A minibinder against a Micrococcaceae tail terminator

The target is a tail terminator from Micrococcaceae, possibly a single domain of it.

Target sequence: MSATTDLLEGIARQLHTAGIGVYNPDGVYTPEQVGIVLKVVPASPDRVIVLNVYTPGAADNPDQPLSTTAVQVRTRGRANKPFDTDETLDAVNTLLQGQEQYRYGTVQALAVTRTSSVPLGQDGNKRFEHADNYYVDVELPPTLHRQ

Starting sequence of the 74-residue minibinder: GKSFKPTEGYRFLALNIMENYDGTSTAFFHFERIDEDGDGPPEYVNKVATIPDDELTDESIQELFDEAVRELLQ

In silico complex, binder last:
Amino acid sequence: MSATTDLLEGIARQLHTAGIGVYNPDGVYTPEQVGIVLKVVPASPDRVIVLNVYTPGAADNPDQPLSTTAVQVRTRGRANKPFDTDETLDAVNTLLQGQEQYRYGTVQALAVTRTSSVPLGQDGNKRFEHADNYYVDVELPPTLHRQ
Amino acid sequence: GKSFKPTEGYRFLALNIMENYDGTSTAFFHFERIDEDGDGPPEYVNKVATIPDDELTDESIQELFDEAVRELLQ
């Protein structure tokens, strides 16, 4: 079980509990759901939240017990509904932006901040997509050189 | 080989590649704008490109990065 897994699944479950979408990795999503999925954009349902995590290249500060992990929240709406993604991303931002001291399994998230928001246009089925990126400051474990 | 060198006025932070359902992938190149005065909050810029999965190689990723840099400097 990795910190990456804990963070992604933790955020997926957090969004599910808040009613923003449905996280059902072993099941089938209905067309009415906003499906929460990890890493890969699925063909269905129309509305999805796709979560991925990556590490920015200049994230660590050696004088602080912090590390930065980036989480991308990519969403897709219904065909010909250009504002579906706006509604979903607003709900995600309300939940995540400015969150402090939240635990995702083994990961202590000290702070969460949206750093960018990028429209992605339409896919081949006229479904609009949009990605928000969040930086998550993760507490580093104590080392022999910190007190 | 891959080389994501610094660009004038920007620092490259990360590449994120996400697989789409239709046999393509979307590459996100994340940059930070370097502000010489350093007074304001960080400014971040994304450049985005989509490429067929069967064309996704280290060489094609480098070409996408170079194009993203050209777009930044426009």

All structures and outcomes here were computed, and none has been tested experimentally.

1. The first mutant, F28->T, put a small polar side chain in place of an aromatic ring on the binder's second strand. F28 had no assignable contacts, because the starting design could not be placed reliably on the target. The mutant was predicted to bind more weakly than the start, which remained the running best. It too lacked a credible placement, so no contact explained the loss.

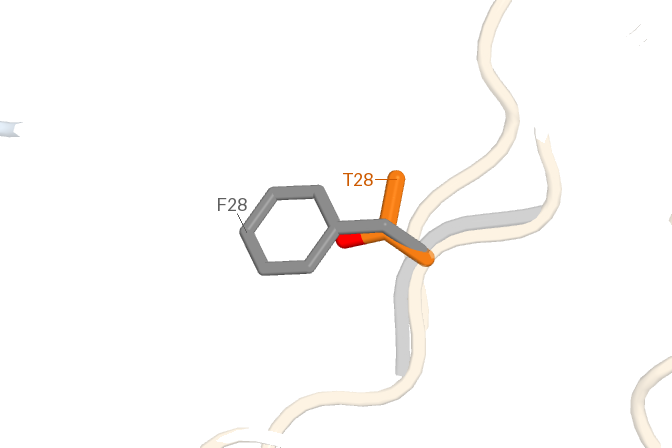
F28->T with the old binder laid onto the new pose, in the close-up colours of gray for the old side chain, orange for the new and blue for target residues, none of which is near enough to draw here. Here and below, any dashes link polar atoms that lie close in one sampled model; the description keeps to bonds found in a majority of the models.

2. F28->Y kept the ring at the same position and added a hydroxyl. The modelled bond with the target was weaker than in the running best. The pose was still uncertain, and F28 stayed.

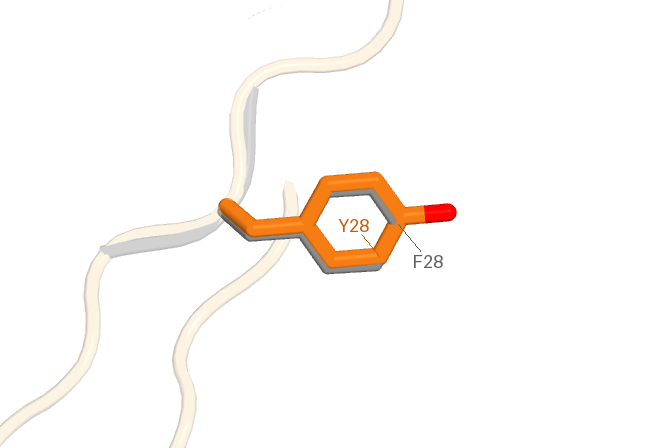
F28->Y with the old binder laid onto the new pose and no target residue close enough to draw.

3. N20->I exchanged an amide on the first strand, also without a known partner, for a branched hydrocarbon. Swapping it in was predicted to leave a weaker binder. With neither design docked convincingly, the cause could not be traced, and N20 was kept.

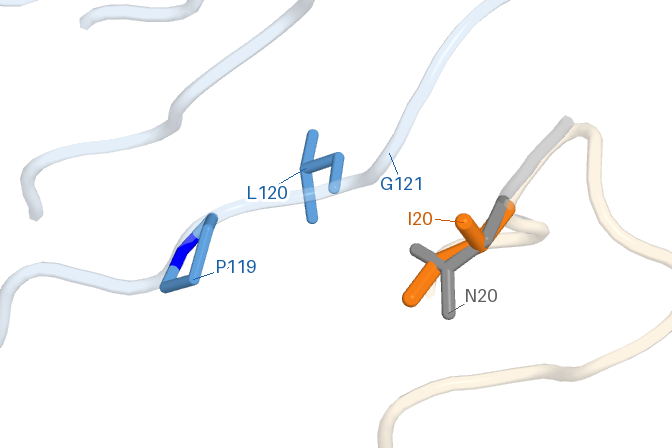
N20->I with the old binder laid onto the new pose, beside target P119, L120 and G121.

4. I17->D replaced a hydrophobic first-strand residue, likewise without defined contacts, with a short acid. According to the model, this greatly increased binding, and the mutant became the running best. The binder now had a well-defined pose, yet D17 only grazed target N52, too little to explain the gain. Perhaps the isoleucine had obstructed this docking arrangement or favored competing ones.

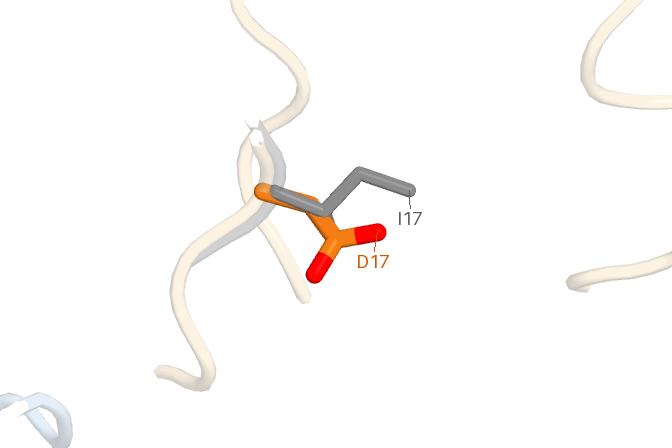
I17->D, with no target residue within drawing range.

5. E19->D shortened a first-strand acid by one methylene. E19 lay against target V40 and made a main-chain hydrogen bond with target V41. The mutant was predicted to engage the target far less tightly than the running best, and was dropped. Its pose was no longer reliable. Since the charge was unchanged, length or backbone preference probably mattered: aspartate offers V40 less hydrocarbon and is a poorer strand former, which could unsettle the pairing with V41.

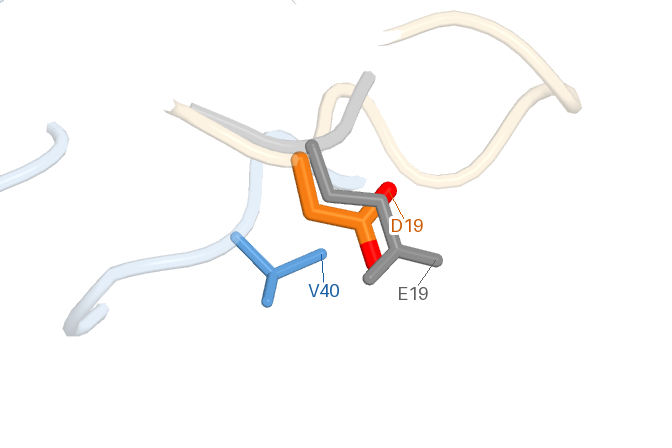
E19->D with the mutant laid onto the earlier design's pose, next to target V40.

6. N46->P fell on the third strand, where the asparagine hydrogen-bonded to target S116 and N133 and rested against target V118. It yielded a tighter predicted binder and was carried forward with I17->D. The proline gave up those hydrogen bonds and sat against S116 and V118. Elsewhere, binder V48 reached V118 and binder T26 gained a hydrogen bond to target R74, while binder M18 left target N52. A compact, rigid, nonpolar ring may suit the surface around V118 better than an amide, and it seemed to reseat the sheet a little.

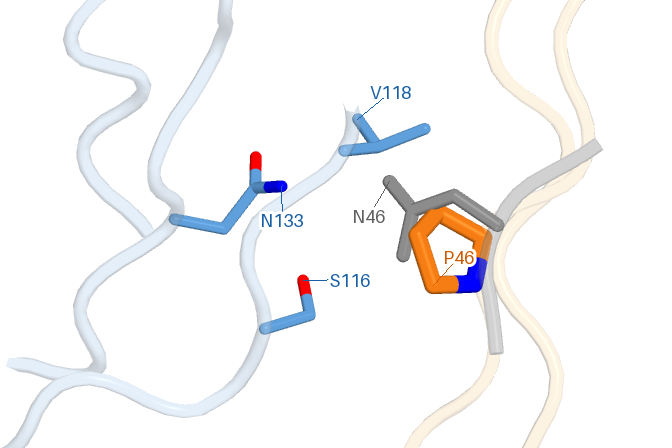
N46->P with target S116, V118 and N133.

7. Q62->N shortened an amide on the binder's helix that had no persistent contact with the target. In the prediction, mutant and running best bound about the same. N62 found no partner either, and Q62 was retained.

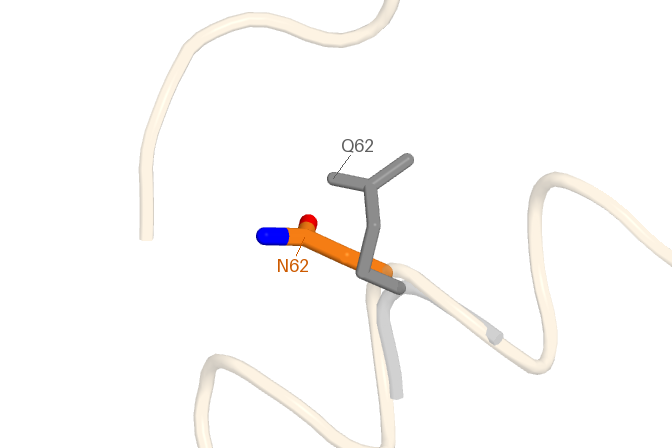
Q62->N, with no target residue nearby to draw.

8. L13->V altered a first-strand residue whose main chain hydrogen-bonded to that of target G57. The computed bond with the target was about as strong as in the running best, so L13 stayed. The valine preserved the hydrogen bond and added contact with target P56, to no evident benefit. The backbone presumably did the work here.

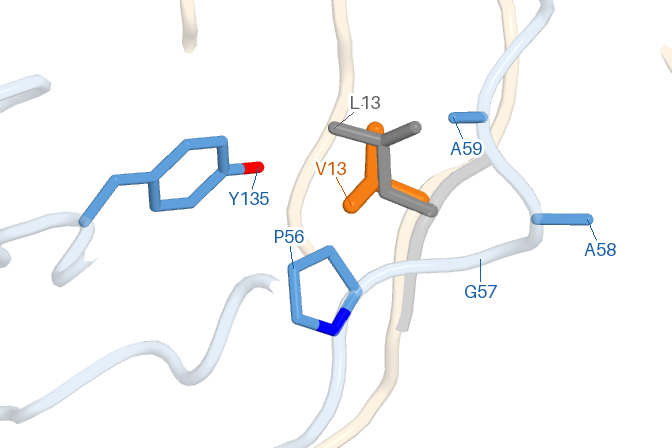
L13->V alongside target P56, G57, A58, A59 and Y135.

9. F28->Q returned to the second strand, where the phenylalanine now lay against target Q72, L120 and A131. Introducing glutamine was predicted to leave a much weaker binder, and F28 was kept. The mutant could not be docked with confidence. A flexible, polar amide probably could not cover the largely nonpolar patch as the ring did. Threonine and tyrosine had also fared worse, albeit in a design with no settled pose, suggesting a preference for a ring without a polar group.

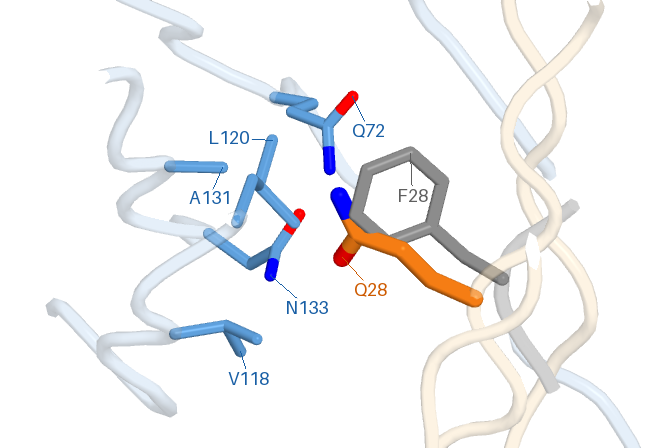
F28->Q amid target Q72, V118, L120, A131 and N133.

10. K2->L removed a positive charge from the N-terminal loop, where the lysine had no regular partner on the target. The model indicated essentially unaffected binding. The leucine made no lasting contact either and was not adopted.

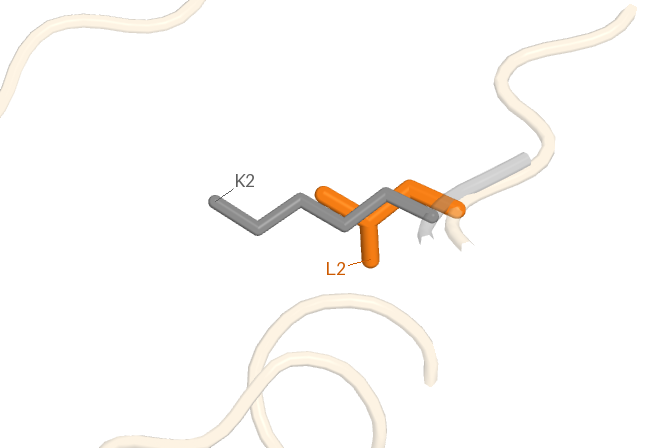
K2->L, with no target residue close enough to appear.

11. S25->T added a methyl to a second-strand residue that did not consistently touch the target. The mutant was predicted to engage the target about as tightly as the running best, which stood. T25 also stayed clear of the target. Binder E19 lost its contact with target V40, and binder T26 its hydrogen bond to target R74, so neither interaction appeared indispensable. That made backbone preference the likelier explanation for E19->D.

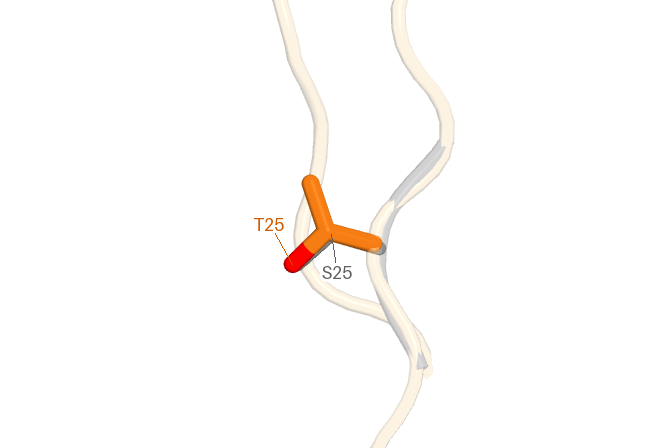
S25->T, with no target residue in range.

12. L13->M put a longer, unbranched side chain on the residue that paired with target G57. It yielded a binder computed to be roughly equivalent to the running best, and was not taken up. The main-chain hydrogen bond survived again, consistent with a position indifferent to the shape of these hydrophobic side chains.

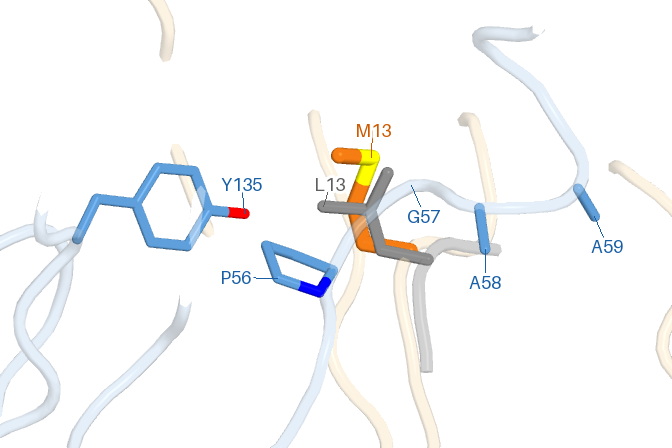
L13->M near target P56, G57, A58, A59 and Y135.

13. Y44->Q replaced a third-strand ring that leaned on target T115 and Y135. Set against the running best, the mutant was expected to bind about equally well, and Y44 remained. The glutamine still touched T115 and hydrogen-bonded to Y135. That polar interaction may have compensated for the lost ring contact.

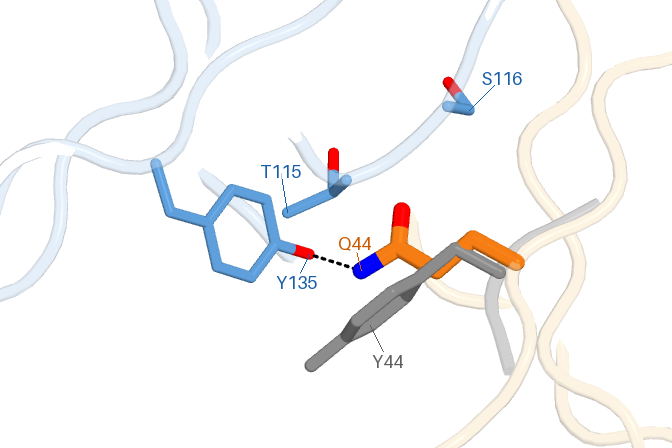
Y44->Q with target T115, S116 and Y135.

14. D39->S removed a negative charge from the loop between the second and third strands, at a residue with no stable target contact. The predicted bond with the target was about as strong as before. The serine also remained outside the interface, and the running best was unchanged.

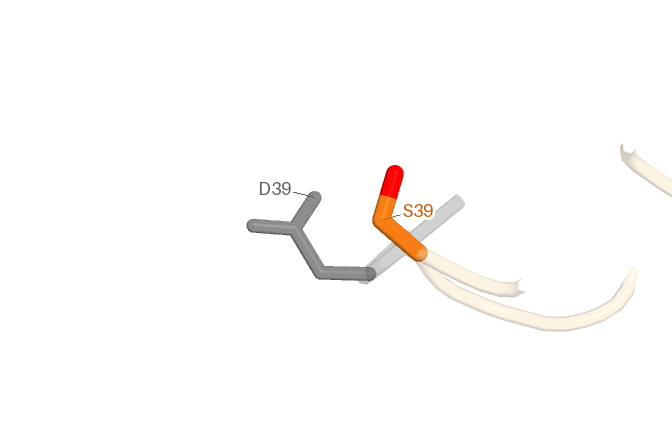
D39->S, with no target residue near enough to show.

15. D17->A cut the aspartate that skimmed target N52 back to a methyl. This was predicted to leave an about equally good binder, so D17 stayed. The alanine brushed N52 just as lightly. The carboxylate was therefore dispensable in this design, implying that the gain from I17->D came mainly from removing the isoleucine.

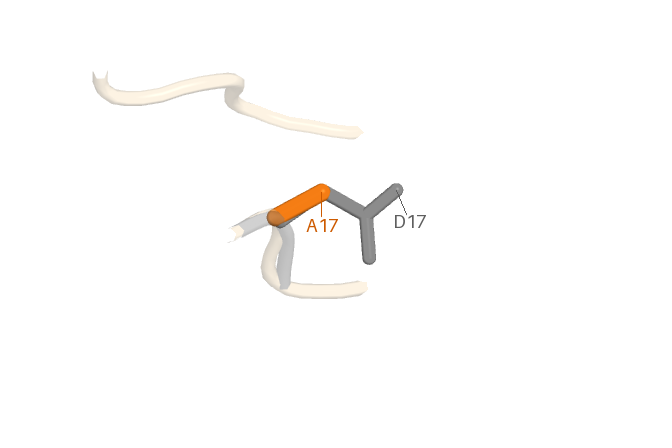
D17->A, with no target residue close enough to draw.

16. Y44->D put a short acid where the tyrosine met target T115 and Y135. According to the model, it decreased binding, and Y44 was kept. Yet the aspartate hydrogen-bonded to target Y54 and S116 and touched target T115, S116 and Y135, while binder P42 also reached Y135. The binder's E19 contact with target V40 and its T26 bond to target R74 disappeared, but they had gone in S25->T without penalty. As neutral glutamine was tolerated here, a plausible cost was stripping water from a charge that had no positive partner.

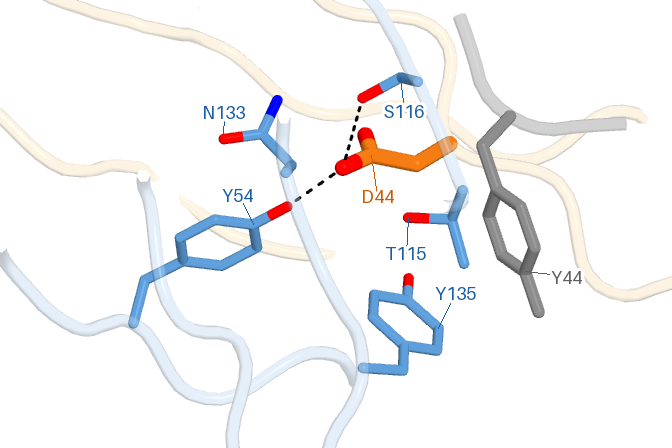
Y44->D among target Y54, T115, S116, N133 and Y135.

The best design overall was I17->D/N46->P, which had a confidently modelled interface and was predicted to bind far better than the start.

Final sequence: GKSFKPTEGYRFLALNDMENYDGTSTAFFHFERIDEDGDGPPEYVPKVATIPDDELTDESIQELFDEAVRELLQ

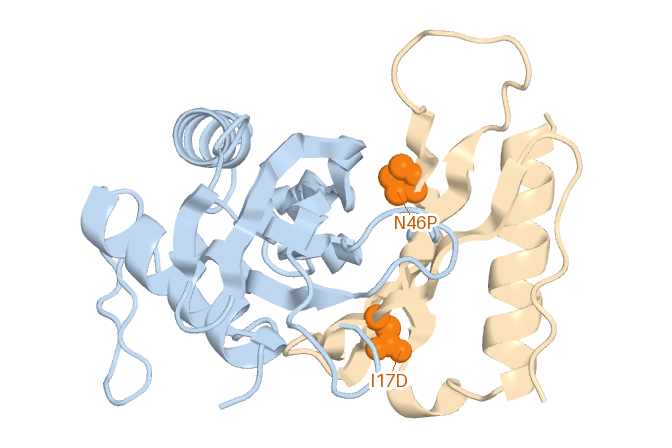
The whole final complex, with the target pale blue, the binder pale orange and the side chains that differ from the start as orange spheres.

For this target, the predictions favored a binder sheet laid across the target's strands and secured to its loops by main-chain hydrogen bonds, from binder L13 to target G57 and from binder E19 and Y21 to target V41. Binder position 19 did far better with glutamate than aspartate, whereas position 13 accepted leucine, valine or methionine. Position 17 favored a small side chain, charged or not.

On the face of the sheet, the predictions favored phenylalanine at binder position 28, over target Q72, L120 and A131, and proline at 46, against target S116 and V118. Position 44 took a neutral tyrosine or glutamine beside target T115 and Y135. Binder N20 hydrogen-bonded to target R74, which may be why an amide suited it better than isoleucine. Other modelled contacts were never tested by mutation: binder A14, N16 and H30 around target Y54, binder M18 on target V50 and R74, binder Y21 between the target's P42–A43 and D123–N125 segments, and binder V48 on target V118 and L120.

The choices the predictions disfavored were isoleucine at binder positions 17 and 20, aspartate at 19 and 44, and polar replacements for F28. The mutations tried outside the interface, at 2, 25, 39 and 62, made no appreciable difference to predicted binding.